A patch of β-strands bordered by acidic side chains poses a mixed chemical problem: a binder must cover nonpolar surface while finding partners for the backbone groups and carboxylates that it shields from water. Here the patch belongs to the target annotated as cytochrome c biogenesis protein, transmembrane region, and the binder is a nanobody.

The target sequence, possibly a single domain of the protein: MKKYIFLLLVFIGLGAQAQIHEPVKWSASIEKISNTEAYLVATATIEKGWHLYSQDVPDGGPVATSFEFDTSSKKFKLIGETEEGEGHVVDDKIFEMKIKYFDNKAVFKQKIKFPPNLKIKITGGVAFMVCDDANCLPPTTEELEFSL

The starting nanobody: EVQLVESGGRLVRTGGSLRLSCAASGYTFGLLVMGWFRQAPGKEREVVAAITKLFGDTWYADSVKGRFTISRDNAKNTVYLQMNSLKPEDTAVYYCARSRRSTDDYTGTEDYLYWGQGTQVTVSS

Co-folded model of the target and the binder:
């Protein structure tokens, strides 16, 4: 008879365990195209009310989202730029300029080329800044790991 | 807002050494490539060296390999160019720059979003 009360308390307890407010969660995955080509996929899950900025931000604006991938192994090549979705272009009130941003979810894809049957861990990083309508958090960095 | 400020350019003799610095300020934080470029009188601006932020991968133009070393100090938001065995043909205005996006092609000026004002290096005979 008391099991449903315990489950409710567990759900409330889990929701209350956030110690640092992190409005963006990053995940990393591989989207294979062929035996020699794939996308490194970085996905941002963005808390309601928060904005993640495009890789293309005007001078003097917020910190643009940027990526780095460790190519030192020389076992794969980056092909082209990191691609992003449509996002939203607005007249931003904090920075007083037109800025592209994402809410809810942002997906970034970096095409790579490699020899057939390559198995490797690829390390990357993302630097980014997030704001709500009034305030910005400090720019920060998240490490990413891709398993090919 | 976003600023890159070069320093350390001066007159040196052939065979001498010089260290350039590039201090970054404003919203220049990111994981992007930093590069050193140079422009001699009457010539196009050319890439000299590049370095990544997180992994420290480096690239050098053939004309400077073995003589120049790019490095960075992330705590100071500063990128350096150590220039050894200087030659008269190294005489130029040297510029610090930051790339637009992630890339392993460091050579095009269009790939760089922010530029410093430049610092003059003169190598005498």
């Amino acid at each position: 008879m008391k099991k449903y009360i315990f489950l409710l308390l567990v759900f409330i307890g889990l929701g209350a365990q956030a110690q640092i407010h992190e409005p963006v969660k990053w995940s990393a995955s591989i989207e294979k195209i062929s035996n020699t080509e794939a996308y490194l996929v970085a996905t941002a899950t963005i808390e309601k009310g928060w904005h993640l900025y495009s890789q293309d931000v005007p001078d003097g604006g917020p910190v643009a989202t940027s990526f780095e991938f460790d190519t030192s192994s020389k076992k794969f090549k980056l092909i082209g730029e990191t691609e992003e979705g449509e996002g939203h272009v607005v007249d931003d009130k904090i920075f007083e300029m037109k800025i592209k941003y994402f809410d809810n979810k942002a997906v970034f894809k970096q095409k790579i080329k490699f020899p057939p049957n390559l198995k490797i861990k690829i390390t990357g990083g993302v630097a980014f800044m997030v704001c709500d309508d009034a305030n910005c958090l400090p720019p920060t960095t998240e490490e990413l790991e891709f398993s090919l | 807002e976003v600023q890159l400020v070069e320093s350390g350019g001066r007159l040196v003799r052939t065979g001498g050494s010089l260290r350039l610095s590039c201090a970054a300020s404003g919203y220049t934080f990111g994981l992007l490539v930093m590069g050193w470029f140079r422009q001699a009188p009457g010539k196009e601006r050319e890439v000299v060296a590049a370095i990544t932020k997180l992994f420290g991968d480096t690239w050098y133009a053939d004309s400077v390999k073995g003589r120049f070393t790019i490095s960075r100090d992330n705590a100071k938001n500063t990128v350096y160019l150590q220039m050894n065995s200087l030659k008269p043909e190294d005489t130029a205005v040297y510029y610090c720059a930051r790339s637009r996006r992630s890339t392993d092609d460091y050579t095009g000026t269009e790939d760089y979003l922010y530029w410093g004002q430049g610092t003059q290096v003169t190598v005498s005979s």

All structures are computer models, and every effect on binding is predicted from them, not measured. Residues are numbered sequentially along each chain, without an antibody numbering scheme.

At the start, the binder's CDR1 lays Y27, F29 and L31 across target residues that include V63, A127 and T141. CDR2 gathers around target E68, and CDR3 reaches the target's loop residues D56, D59 and L78. Each step edits the best design so far, the current lead, and is compared with it.

Step 1 makes T52→V/G56→S/D57→E in CDR2, and the modelled interface deteriorates sharply. In the current lead, binder T52 hydrogen-bonds to target E68, binder G56 grazes the same residue, and binder D57 lies near the like charge of target D70. Valine lacks the hydroxyl for that bond, and glutamate retains the charge. Either may matter, but the variant has no reliable placement on the target to check.

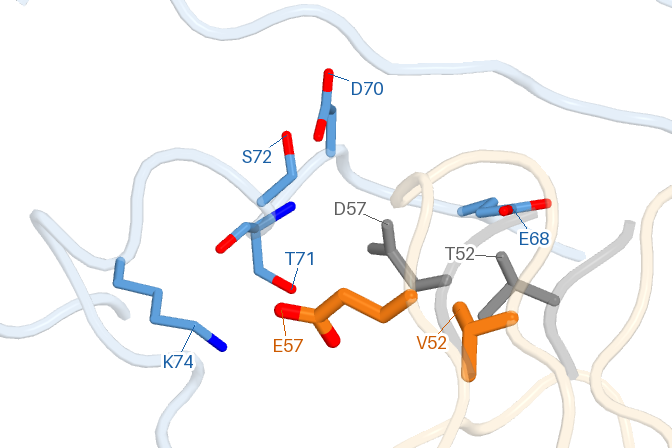
D57→E and T52→V, overlaid on the current lead's pose near target E68, D70 and T71, with old side chains gray, new ones orange and target residues blue. Each close-up shows one of several predicted models, with close polar atoms joined by dashes; the text goes by what most predictions agree on, which may be fewer bonds.

Step 2, S102→G in CDR3, gives much weaker predicted binding. The serine only brushes target F67, L78, E81 and T82, and the variant's position is uncertain, so contacts do not explain the size of the loss. Glycine may leave the loop too flexible.

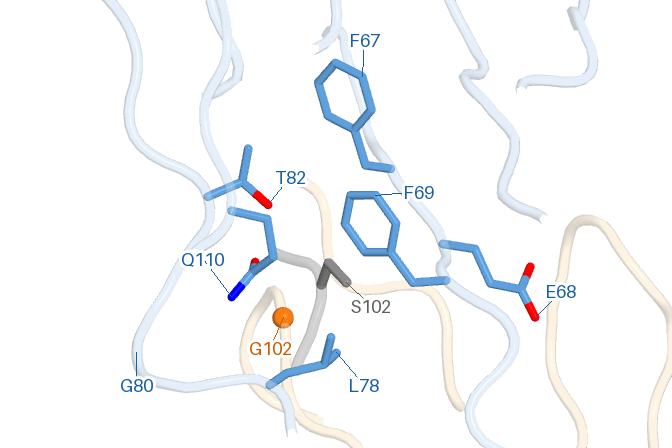
S102→G beside target F67, L78 and T82.

With L31→D in step 3, the modelled interaction gets far weaker. This CDR1 leucine rests against target F67, E68, G125, V126, A127 and T141, while its backbone hydrogen-bonds to target S66. No dependable complex emerges for the variant, but burying a carboxylate on this surface, close to E68, would probably be costly.

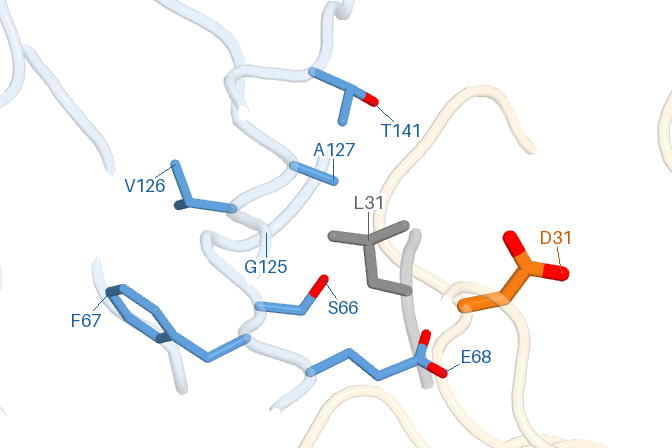
L31→D, overlaid on the current lead's pose among target S66, E68, A127 and T141.

Step 4 pairs L31→N/R101→K, and predicted binding is much weaker. Binder R101, in CDR3, has no consistent partner at this stage, which casts suspicion on the polar amide replacing a well-packed leucine. With two edits and no trustworthy bound structure, that remains an inference.

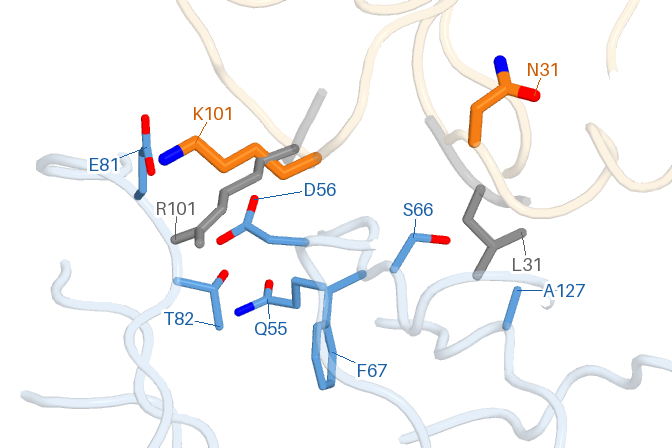
L31→N/R101→K, overlaid on the current lead's pose with target D56, S66, E81 and A127.

In step 5 the edit is G30→I, and the modelled interface deteriorates greatly. Binder G30 lies lightly against target S66 and A127. The variant cannot be placed with confidence; a branched side chain may crowd this spot or distort the backbone that positions neighboring L31.

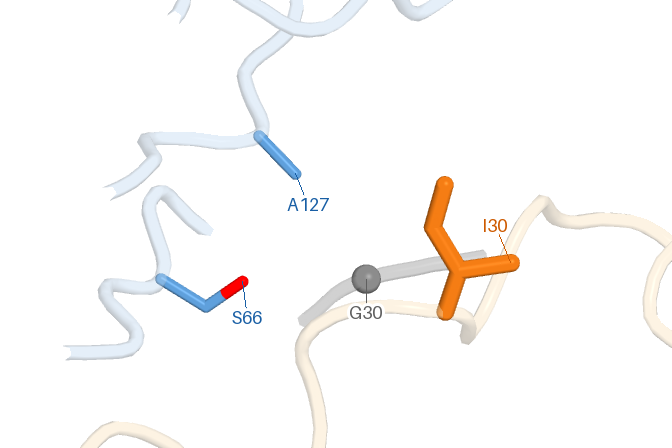
G30→I, overlaid on the current lead's pose beside target S66 and A127.

Step 6 tries L31→F, and the modelled interaction gets weaker. Phenylalanine remains hydrophobic but sets a larger, rigid ring where leucine meets target G125, V126 and A127. Its contacts are unresolved, though the result suggests that shape matters here along with nonpolar character.

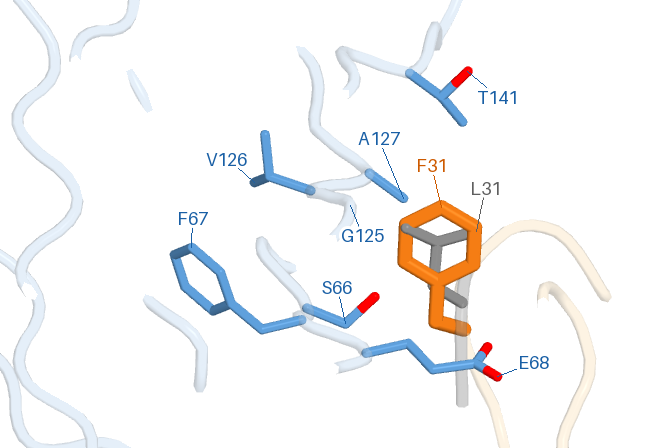
L31→F among target F67, G125, V126 and A127.

For L31→H/T52→S/D57→T, step 7, predicted binding is weaker. Histidine brings a polar ring to the leucine's site, serine keeps a hydroxyl that might still reach target E68, and threonine removes the charge near target D70. The model settles on no clear arrangement, and a helpful edit could be hidden by a harmful one.

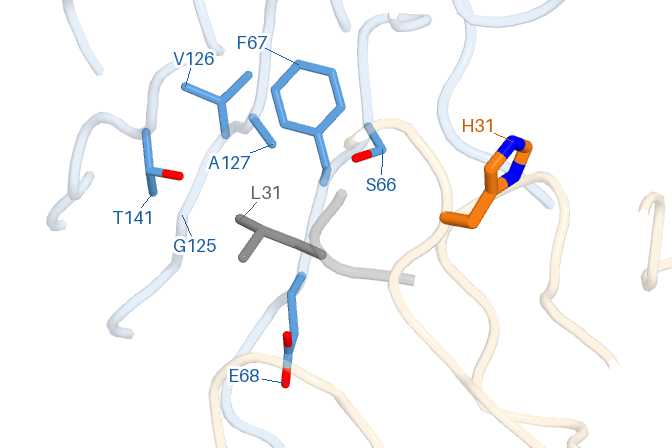
L31→H, overlaid on the current lead's pose among target F67, E68 and A127.

Step 8 changes CDR3 by R101→S/D104→E, and the modelled interface deteriorates severely. Binder D104 leans on target L78, whereas R101 has no stable contact to lose. Those contacts explain little, and the new ones are unknown. Removing a positive charge near an acidic surface is one possible cause.

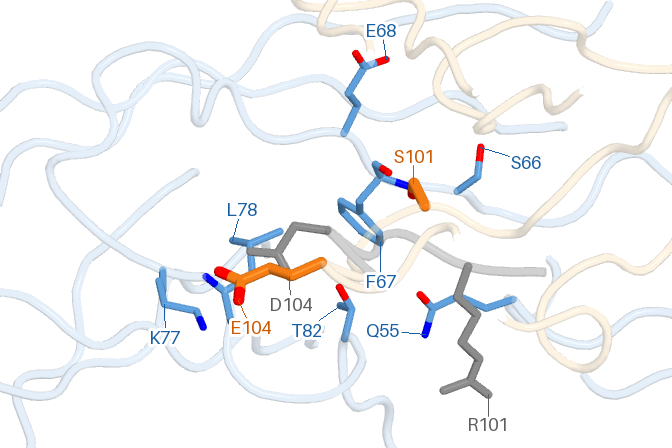
R101→S/D104→E, overlaid on the current lead's pose near target Q55, L78 and T82.

After G30→R/L31→Y/K53→N in step 9, the modelled interaction gets weaker. The CDR1 edits add bulk near target S66 and A127. Binder K53 bonds to target E68 through its backbone, which asparagine could also do. Crowding in CDR1 is plausible, but there is no reliable geometry to confirm it.

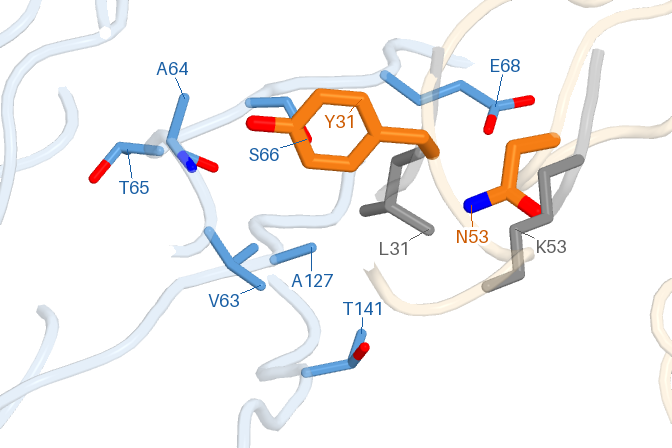
L31→Y and K53→N, overlaid on the current lead's pose near target S66, E68 and A127.

Step 10 combines L31→I/F55→A/G56→P, and predicted binding is far weaker. Alanine removes the CDR2 ring that covers target E68, F69, D70, T123 and G124. Proline restricts the adjacent backbone, and isoleucine moves the branch point at binder position 31. Any of these could contribute, and the variant's binding mode is undetermined.

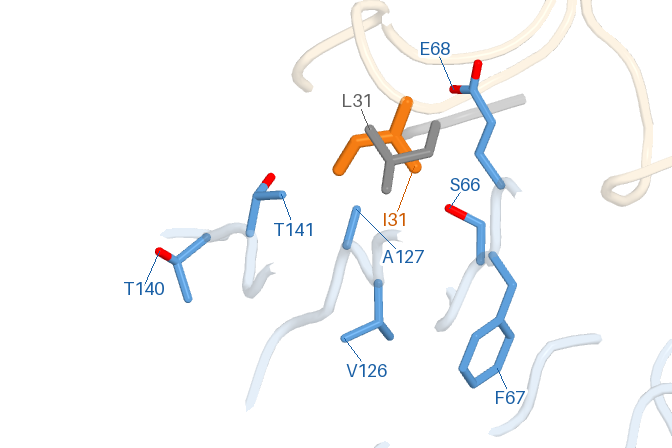
L31→I, overlaid on the current lead's pose among target F67, V126, A127 and T141.

Step 11 makes K53→S in CDR2, and the modelled interface improves greatly. Serine keeps the backbone hydrogen bond to target E68, so the local contacts do not explain the gain. Elsewhere, binder R101 now rests against target Q55. Perhaps the shorter side chain lets the loops settle better, even though lysine seems the natural match for an acidic site. This variant becomes the current lead.

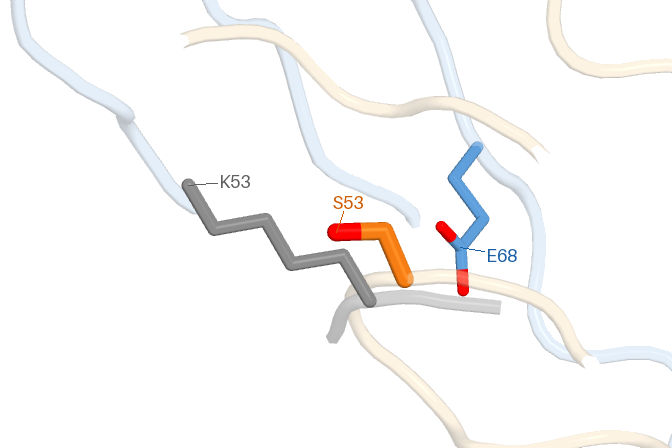
K53→S beside target E68.

With F29→V/R101→Y in step 12, predicted binding is weaker. Binder F29 spans target V63, A127, P139 and T140, but valine reaches only V63. In the current lead, binder R101 touches target Q55, forms salt bridges with target D56 and E81, and hydrogen-bonds to the backbone of target T82; tyrosine merely lies against E81. Both edits shed contacts, so neither can take all the blame.

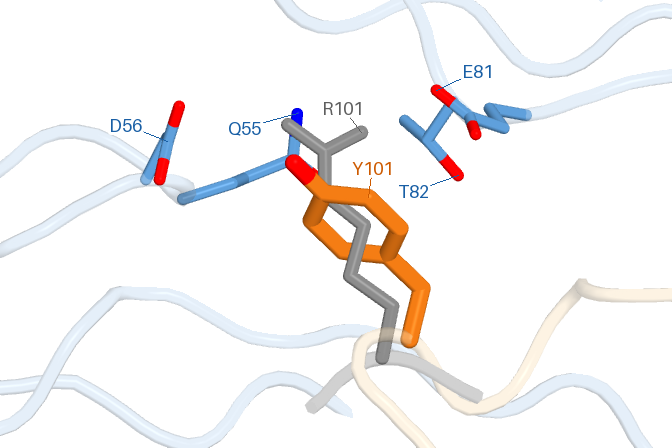
R101→Y among target Q55, D56, E81 and T82.

Step 13 brings L31→F/T52→V/L54→I, and the modelled interaction gets much weaker. Valine cannot keep the threonine's side-chain bond to target E68, and isoleucine reshapes a residue that both touches E68 and bonds to it through the backbone. The ring at binder position 31 is another suspect, and no credible complex is available to examine.

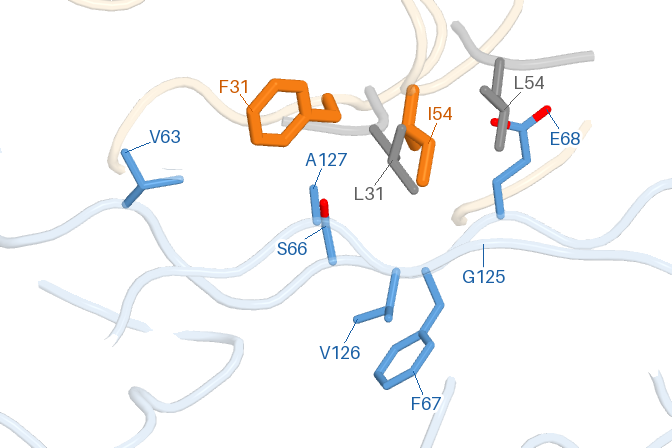
L31→F and L54→I near target S66, F67, E68 and A127.

Step 14 applies L31→F alone to the current lead, and the modelled interface deteriorates sharply. The ring keeps the backbone bond to target S66 and nearly the same neighbors as leucine, while binder S102 gains a hydrogen bond to the backbone of target F67. These contacts do not account for the loss. A strained fit might, since touching the same residues does not mean fitting them equally well.

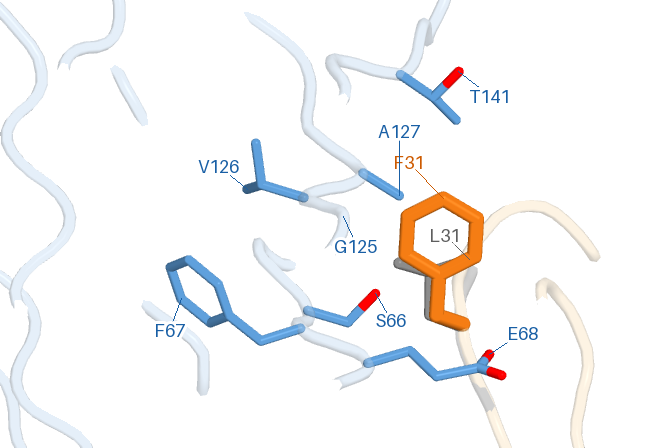
L31→F among target S66, F67, A127 and T141.

For F55→Y/D57→L, step 15, predicted binding is stronger. Tyrosine preserves the ring's packing and adds a hydrogen bond to the backbone of target G124. Leucine gives up the aspartate's hydrogen bonds to target T71, but removes the like charge beside target D70 and lies along D70, T71 and S72. Binder S102 also bonds to the backbone of target F67. Added bonding and reduced repulsion may both help, and the pair is carried forward.

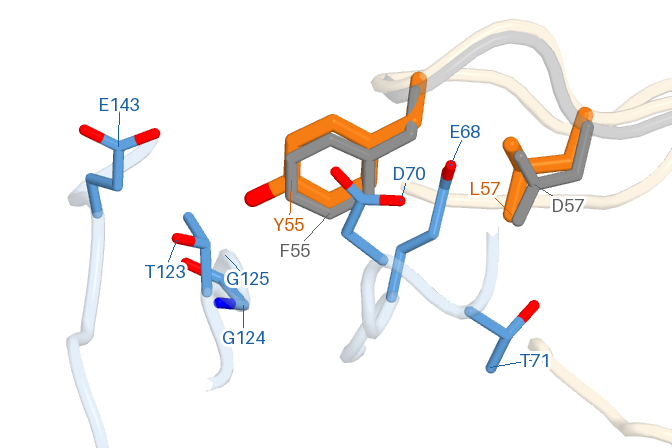
F55→Y/D57→L near target E68, D70, T71 and G124.

In step 16, with F29→Y/D104→S/Y114→H, the modelled interaction gets stronger. Binder Y29 still covers target V63, A127, P139 and T140, and now hydrogen-bonds to both the backbone and side chain of target T141. In CDR3, S104 stays against target L78, and H114 retains the packing and hydrogen bond with target D59. The new hydroxyl at position 29 is a plausible contributor, although no variant isolates it. All three edits enter the current lead.

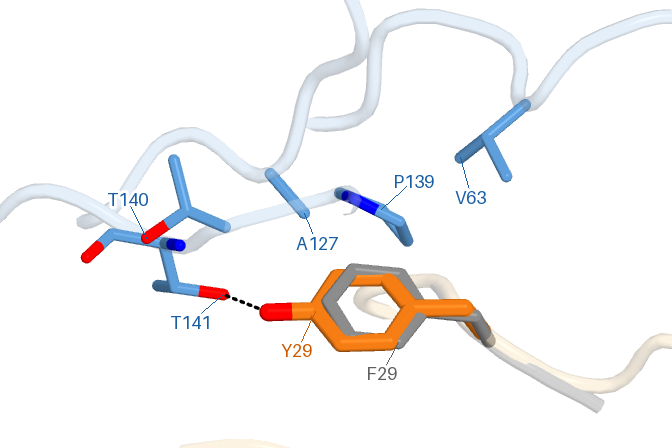
F29→Y among target V63, A127, P139, T140 and T141.

Step 17 makes L31→F/S104→D, and the modelled interface deteriorates. Phenylalanine meets the same target residues as leucine, aspartate adds a hydrogen bond to the backbone of target L78, and binder R101 gains packing against target E81. However, binder Y29 loses its bond to the side chain of target T141. The larger ring, which also touches T141, may disturb it, consistent with the losses from L31→F alone. Neither edit is kept.

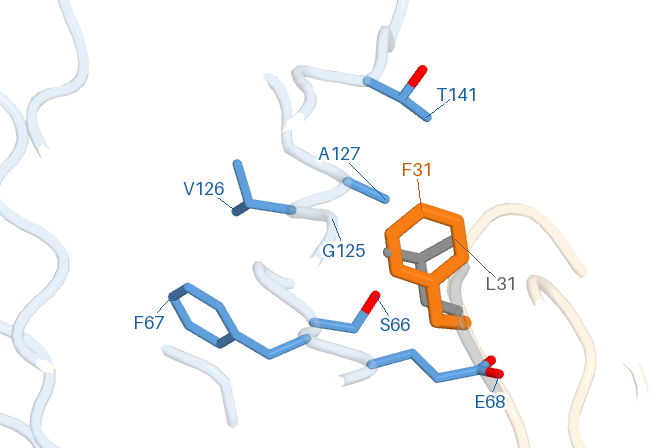
L31→F among target S66, G125, A127 and T141.

The best design overall comes from step 16. It carries F29→Y/K53→S/F55→Y/D57→L/D104→S/Y114→H, and its predicted binding is much stronger than that of the start.

Its sequence: EVQLVESGGRLVRTGGSLRLSCAASGYTYGLLVMGWFRQAPGKEREVVAAITSLYGLTWYADSVKGRFTISRDNAKNTVYLQMNSLKPEDTAVYYCARSRRSTSDYTGTEDYLHWGQGTQVTVSS

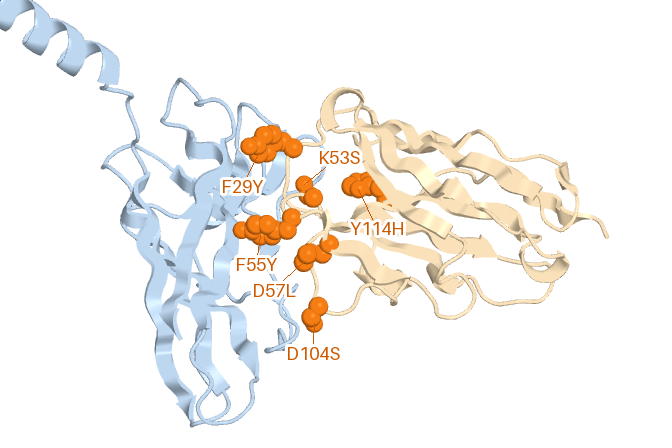
The whole final complex, with the target pale blue, the binder pale orange and side chains that differ from the start as orange spheres.

Against this target, the predictions favor leucine at binder position 31, seated on the strands around target F67 and A127. They favor aromatic rings at binder positions 29 and 55, where tyrosine can also bond to target T141 and G124, respectively. CDR2 holds target E68 through the T52 hydroxyl and the backbone at positions 53 and 54, with serine strongly preferred to lysine at 53. At the acidic rim, the best model has an uncharged leucine at binder position 57, arginine at 101 bridging target D56 and E81, and a hydrogen-bonding ring at 114 against target D59.

The single edits argue against aspartate or phenylalanine at binder position 31, a bulky isoleucine at 30 and glycine at 102. More tentatively, because the evidence comes from combined edits, the predictions disfavor the other replacements tried for L31, shrinking the rings at 29 and 55, removing the hydroxyl at 52, and replacing G56 or R101.